# Sequence changes at a nanobody interface with a Pedobacter DUF4397 protein

The target is a DUF4397 domain-containing protein from Pedobacter, and the sequence used may represent one domain of it. The site spans several strands and adjoining loops. It includes hydrophobic residues, acidic loop residues and a few basic side chains.

Target sequence: MVTLKVTINGGIAPLPVKIYVDNLASTNDFRFTRDESFEEPLNLQPGKYSIMVGGKNPENGNTDVSLTGEFIDGPEPQSSFNRSTPVFSVLFFIEV

Starting nanobody (VHH, 112 residues): EVQLVESGGGLVQAGGSLRLSCVASGITISNHLLAWYRQPPGNERDWVATIYGEKKIYADSVKGRFTVSRDNAKNTLYLQMNSLEPEDTATYYCWDRAERIWGQGTLVTVSS

A model of the two together, with the target as the first chain:
Amino acid sequence: MVTLKVTINGGIAPLPVKIYVDNLASTNDFRFTRDESFEEPLNLQPGKYSIMVGGKNPENGNTDVSLTGEFIDGPEPQSSFNRSTPVFSVLFFIEV
Amino acid sequence: EVQLVESGGGLVQAGGSLRLSCVASGITISNHLLAWYRQPPGNERDWVATIYGEKKIYADSVKGRFTVSRDNAKNTLYLQMNSLEPEDTATYYCWDRAERIWGQGTLVTVSS
């Protein structure tokens, strides 16, 4: 079980947060968006993945992003991020 | 010893182009997952682009403007940056997932 948590602090995000889940060994990828903070279990088949979270912060806001669960390897480069730039993109590499 | 060394940064006008290189030594990178990250002044390091095999993945903020590529014969990762904007100003780092190492970084400054 792998869980992605995104917490948007300091207001309402001006655009939906985008999440790209890419299976590195295949074209079996999926995309979704969320308009607000969320915690999402990801049902991943065994494999190597990249998980990107991109968004825009509310004015003077920040966003926490974390990936938790059972991994064979990763998350890399780290399991959590905080971003206060107006536009951000973070990426996790995992093997499950 | 294993190293990644970035080069190609500099000062460029908005709308201009730069090509960054990341030369690997002590390893062969041909089957490695490689990425470019950038750290804007006073901010944390953000993901820019990834290459793994034939798969290339980009942050939305650079899609259509930046191209990641690899020359296996030269053991070198590239980032072609076109239509540069002041918001692209950052120190750019390459990263090798298999070795879990970063380069030293190369500074890109985009002036308006």

All structures and outcomes are computational predictions, not measurements. Residues are numbered sequentially along each chain, without an antibody numbering scheme. Every change is in the binder, and each variant is compared with its parent, the best design up to that point.

## CDR1 and CDR2 at the target's Leu24 loop and Phe93

The Y52T/K55Y variant is predicted to bind more weakly than the parent. In the parent's CDR2, Tyr52 rests against target Leu24. Binder Lys55 lies against target Asp22, forms a salt bridge with Asp29 and hydrogen bonds to the backbone of Asn23 and Ser26. The variant has no reliable placement, so its contacts are unknown. Loss of the ring, the charge or both could be responsible.

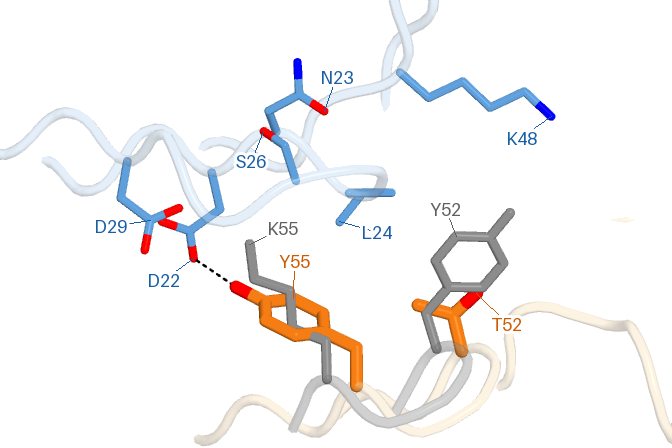
Y52T/K55Y near target Asp22, Leu24 and Asp29, with old side chains in gray, new ones in orange and target residues in blue. In every panel, a dashed line is a polar contact in that particular model; only those that persist from model to model count as bonds in the text.

For L34T, the predicted binding outlook is about neutral. Neither leucine nor threonine at this CDR1 position makes a persistent contact with the target, which may explain why a smaller, more polar side chain matters little. The starting design remains the parent.

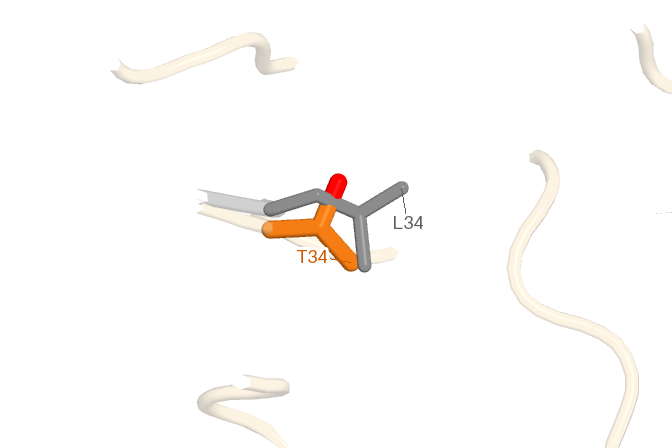
L34T, with no target residue close enough to be drawn.

The modelled interface of L33K/T50N is worse than the parent's. Binder Leu33 in CDR1 and Thr50 in CDR2 both touch target Phe93 in the parent. A charged lysine and a polar amide are plausibly poor partners for that ring, but the variant's pose is uncertain and the two effects cannot be separated.

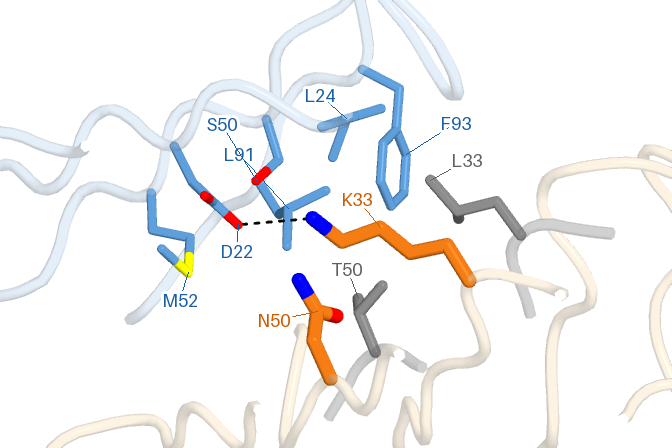
L33K/T50N near target Leu24, Leu91 and Phe93.

K55Y alone leaves the predicted hold on the target looser. No dependable pose emerges, but tyrosine cannot reproduce the lysine's salt bridge to target Asp29. This suggests that the acidic loop prefers a positively charged hydrogen bond donor.

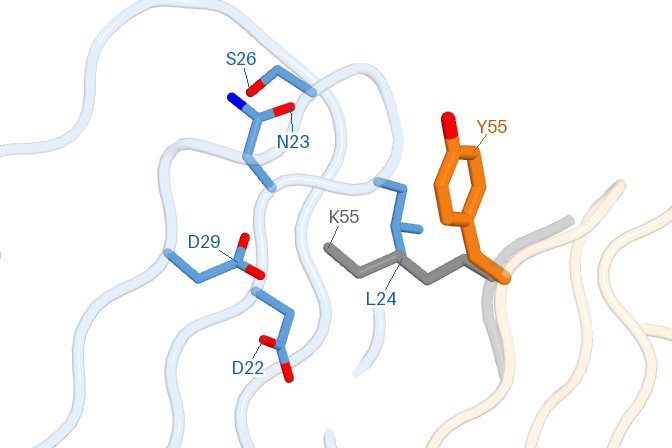
K55Y laid onto the parent's pose, beside target Asp22, Asn23, Ser26 and Asp29.

With Y52I alone, the binder is expected to bind more weakly than the parent. Its position on the target is unresolved. Isoleucine is hydrophobic but short and branched, so it may lack the reach and flat face that tyrosine presents to target Leu24.

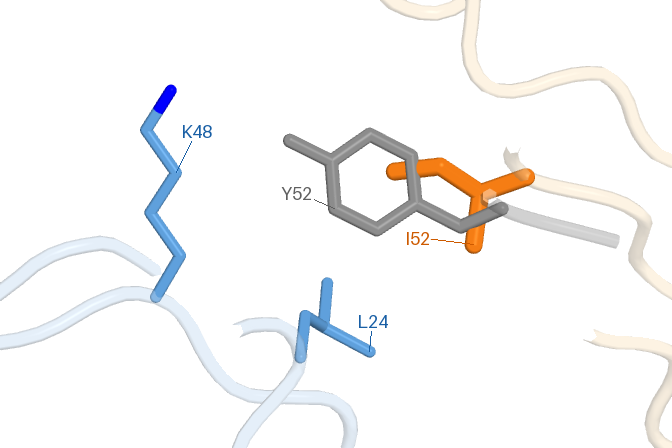
Y52I near target Leu24 and Lys48.

The predicted outlook for L33F is strongly positive. Leucine touches only target Phe93, whereas phenylalanine reaches Leu24 and Leu91 as well. The larger ring appears to join loop and strand residues into one hydrophobic cluster, outweighing the loss of a backbone hydrogen bond between binder Trp47 and target Ser89. L33F is carried forward.

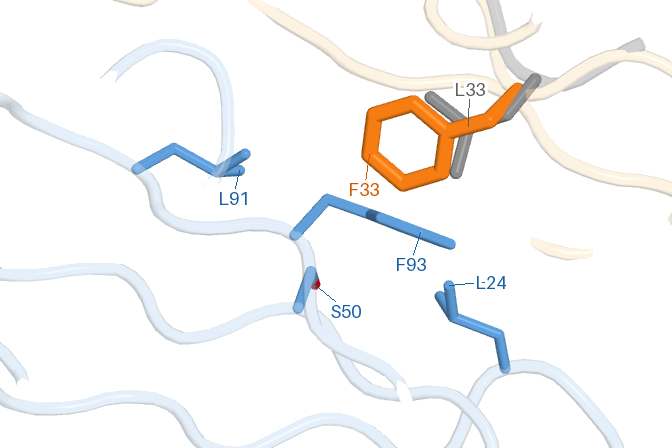
L33F among target Leu24, Ser50, Leu91 and Phe93.

## The CDRs across the hydrophobic patch and acidic loops

The computed interface of F33Y/Y52T/R97S is far worse than the parent's. Binder Tyr33 keeps target Leu24 but exchanges Leu91 and Phe93 for Lys48, while binder Thr52 still touches Leu24. In CDR3, Ser97 retains the contact with target Phe93 but lacks the arginine's salt bridges to Asp73 and Glu76. New packing elsewhere, including binder Thr50 and Trp95 against target Phe93, does not compensate. Any of the three changes may contribute.

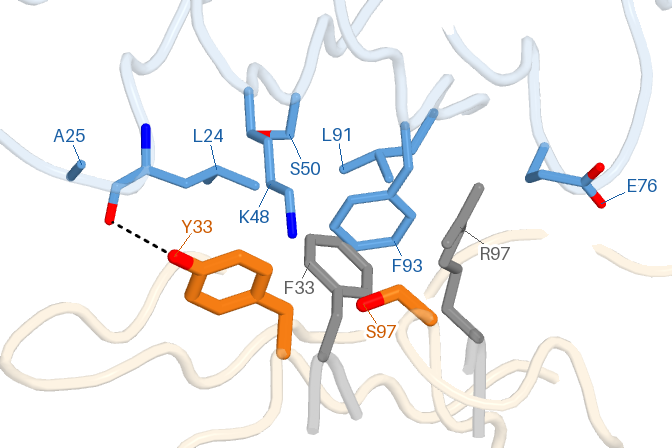
F33Y and R97S near target Leu24, Lys48, Glu76 and Phe93.

T50I/Y58R makes the modelled hold much looser. In the parent's CDR2, Thr50 only grazes target Leu91 and Tyr58 has no lasting target contact. The variant cannot be placed reliably, and these sparse contacts do not explain so large a loss.

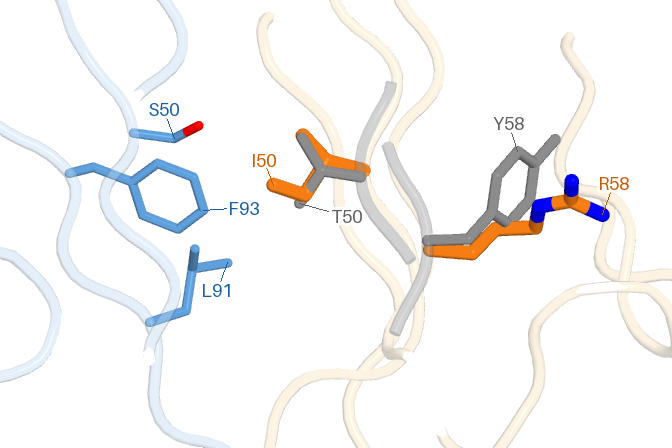
T50I/Y58R near target Ser50, Leu91 and Phe93.

The K55R/R97P variant is predicted to bind more strongly than the parent. Binder Arg55 preserves the salt bridge to target Asp29 and the hydrogen bonds to the Asn23 and Ser26 backbone, though not the lysine's packing against Asp22 and Leu24. Binder Pro97 stays against target Phe93 but gives up the salt bridges to Asp73 and Glu76, and binder Asp60 loses its hydrogen bond to target Tyr20. Arginine's broad charged group may suit the loop, but the contacts do not account for the gain. Both changes are carried forward.

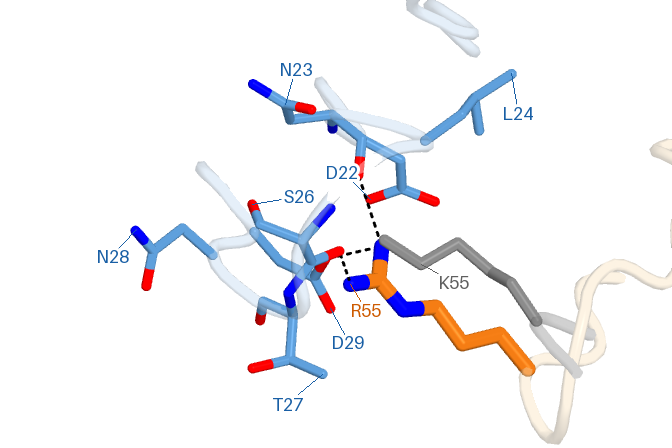
K55R beside target Asp22, Asn23, Ser26 and Asp29.

For R100T, the predicted outlook is strongly negative. Binder Arg100 in CDR3 forms salt bridges with target Asp73 and Glu76, and the threonine variant has no trustworthy pose. With proline at binder position 97, this change probably removes the last charge pairing with that acidic loop.

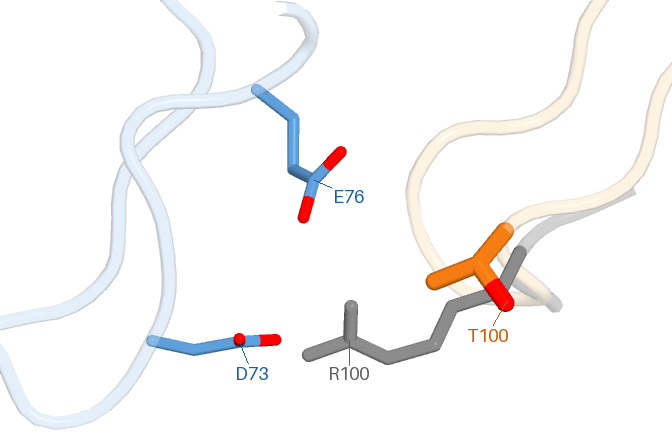
R100T laid onto the parent's pose, near target Asp73 and Glu76.

The modelled interface of I57R is better than the parent's. Isoleucine at this CDR2 position lies against target Tyr20 and Met52. Arginine keeps the Met52 contact and adds salt bridges to Asp22 and Asp29, so its hydrocarbon stem and charged tip seem well matched to a boundary between nonpolar and acidic surface. Binder framework residue Trp47 also gains a hydrogen bond to target Ser89 and packing with Val90. I57R joins the parent.

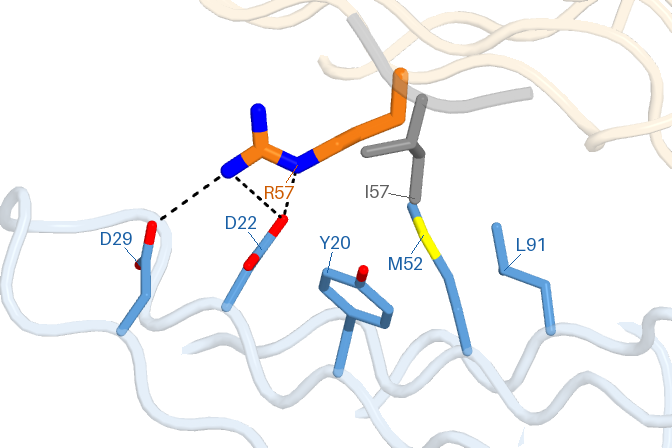
I57R near target Tyr20, Asp22, Asp29 and Met52.

F33Y/R57I leaves the predicted hold far looser. Binder Tyr33 touches the same target residues as phenylalanine does in this parent: Leu24, Ser50 and Phe93. Binder Ile57 loses the arginine's salt bridges and its contact with target Met52, and only brushes Asp22. Binder Arg55 picks up a salt bridge to Asp22, but Trp47 loses its newly gained contacts. Reversing I57R probably explains part of the decline, and the added hydroxyl may also carry a cost.

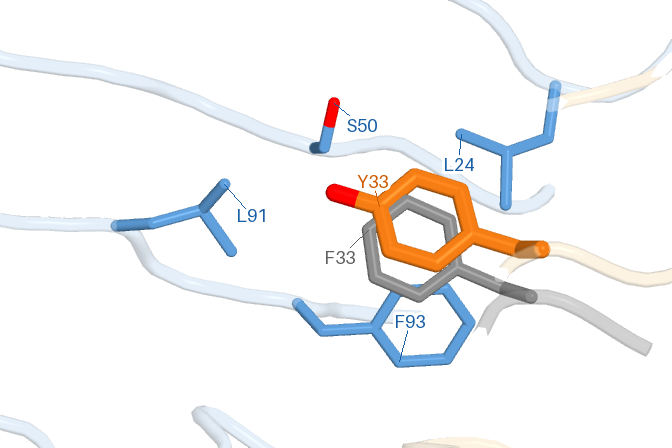
F33Y among target Leu24, Ser50, Leu91 and Phe93.

With F33W/Y52F/P97N, the binder is expected to bind far more weakly than the parent. All three positions keep their packing partners, and binder Trp33 also reaches target Tyr49. Elsewhere, framework contacts rearrange and binder Trp95 loses touch with target Glu76. The contacts do not clearly explain the drop, which shows that retaining the same neighbors does not ensure an equally favorable prediction.

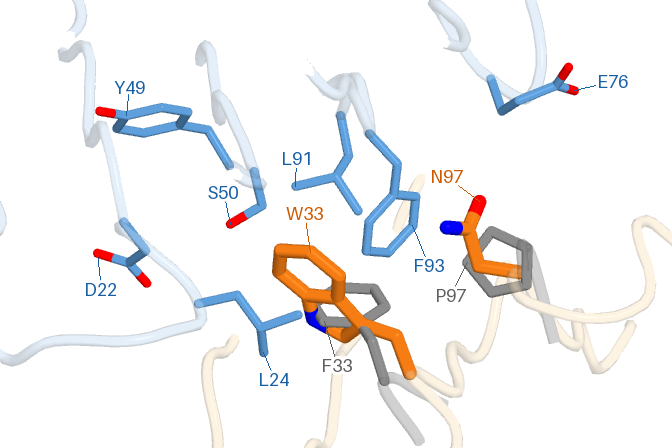
F33W and P97N near target Leu24, Tyr49, Glu76 and Phe93.

The predicted outlook for R55N/R57F is strongly negative. In the parent, both arginines pair with target Asp29. Binder Arg57 also pairs with target Asp22, and Arg55 hydrogen bonds to the loop backbone. The variant yields no reliable pose. Its two neutral side chains cannot form salt bridges, consistent with the earlier evidence that this loop favors positive charge.

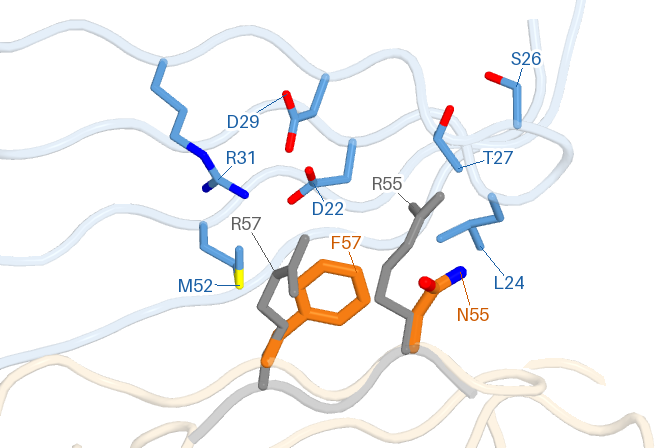
R55N/R57F near target Asp22, Ser26, Asp29 and Met52.

The computed interface of T28N/P97R/E99R is better than the parent's. Like proline, binder Arg97 touches target Phe93, but it adds a salt bridge to Asp73 and packing against Glu76, despite lying near the like-charged Lys48. Binder positions 28 in CDR1 and 99 in CDR3 make no persistent target contact before or after. Elsewhere, binder Phe33 regains target Leu91 and the framework regains contacts with target Arg83 and Thr85, while binder Trp47 loses a hydrogen bond to target Ser89. Arg97 offers the most direct explanation, but its effect is not isolated. All three changes are carried forward.

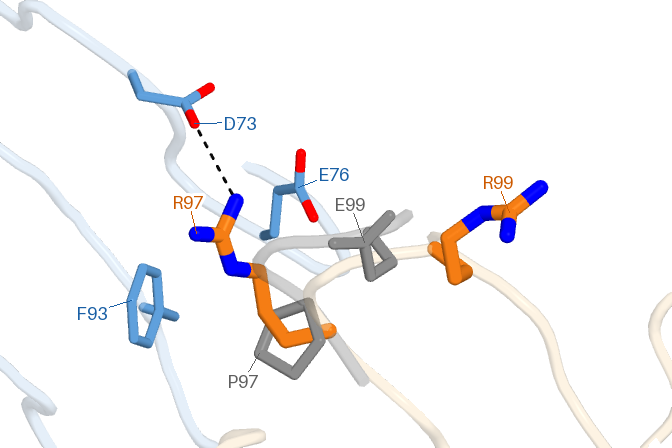
P97R and E99R with target Asp73, Glu76 and Phe93.

Y52F/R57Y/R100K makes the modelled hold far looser. In the parent, binder Tyr52 touches target Leu24, Arg57 pairs with target Asp22 and Asp29, and Arg100 pairs with target Glu76. The variant's contacts cannot be assigned with confidence. Lost charge at position 57 is a plausible cause, although the two conservative changes cannot be assumed harmless.

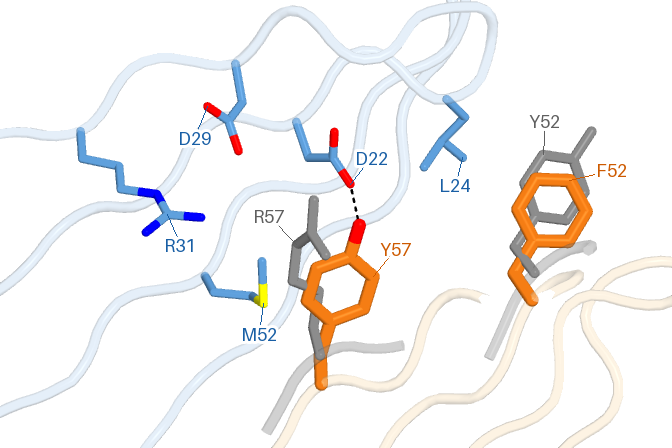
Y52F and R57Y near target Asp22, Leu24, Asp29 and Met52.

## Binder position 52 and target Leu24

The Y52P variant is predicted to bind far more weakly than the parent. Proline still touches target Leu24, and binder Thr50 gains a contact with target Leu91. However, binder Arg55 loses its salt bridge to target Asp22, and binder Asp46 loses its hydrogen bond to the target Ser89 backbone. Proline offers less surface than tyrosine and may also distort CDR2.

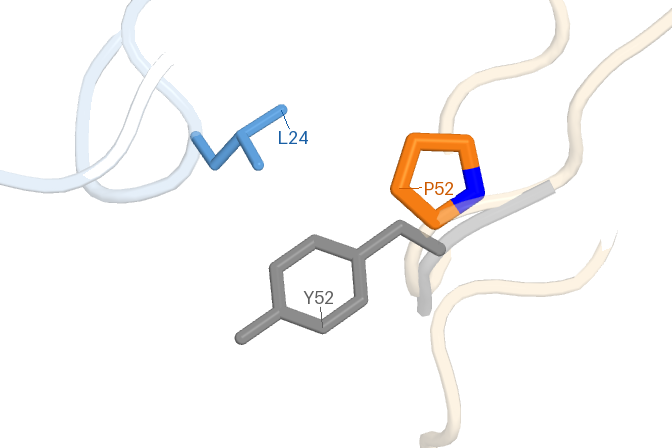
Y52P beside target Leu24.

For Y52K, the predicted outlook is strongly negative. The tyrosine's contact with target Leu24 disappears, and lysine finds no lasting partner. Positive charge therefore seems useful in CDR2 only where it reaches an acidic residue.

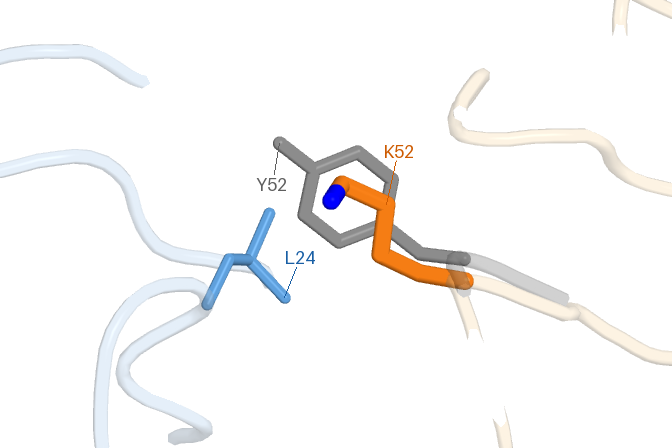
Y52K beside target Leu24.

## The interface as a whole

The best design is the T28N/P97R/E99R variant. It differs from the start by T28N/L33F/K55R/I57R/E99R, since position 97 has returned to arginine. Its predicted binding is far better than that of the starting nanobody, and its interface is modelled with confidence.

Final sequence: EVQLVESGGGLVQAGGSLRLSCVASGINISNHFLAWYRQPPGNERDWVATIYGERKRYADSVKGRFTVSRDNAKNTLYLQMNSLEPEDTATYYCWDRARRIWGQGTLVTVSS

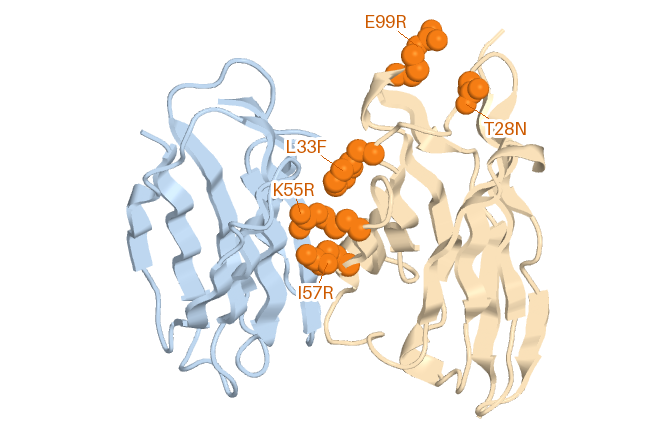
The final complex, with the target in pale blue, the binder in pale orange and side chains that differ from the start as orange spheres.

The predictions favor aromatic packing on the hydrophobic patch, flanked by positive charge at the two acidic loops. At binder position 33, phenylalanine spans target Leu24, Leu91 and Phe93 and does far better than leucine. Tyrosine and tryptophan appear there only in poorly rated variants that carry other changes. At binder position 52, tyrosine against target Leu24 is preferred to isoleucine, proline or lysine, and the combinations containing threonine or phenylalanine also fare poorly.

Target Asp22 and Asp29 favor arginine at binder position 57 and a basic hydrogen bond donor at 55. Target Asp73 and Glu76 favor arginine at binder position 100. Position 97 looks more permissive, as both proline and arginine occur in improved variants. The binder also uses Trp47 against the target strand around Ser89, Asp46 and Asp60 against target Arg83 and Lys18 respectively, and Trp95 against target Pro77, although no variant tests these positions.

The predictions argue against removing the positive charge at binder positions 55, 57 or 100 and against replacing Tyr52. Changes to binder Thr50 also warrant caution, though that evidence comes only from combined changes.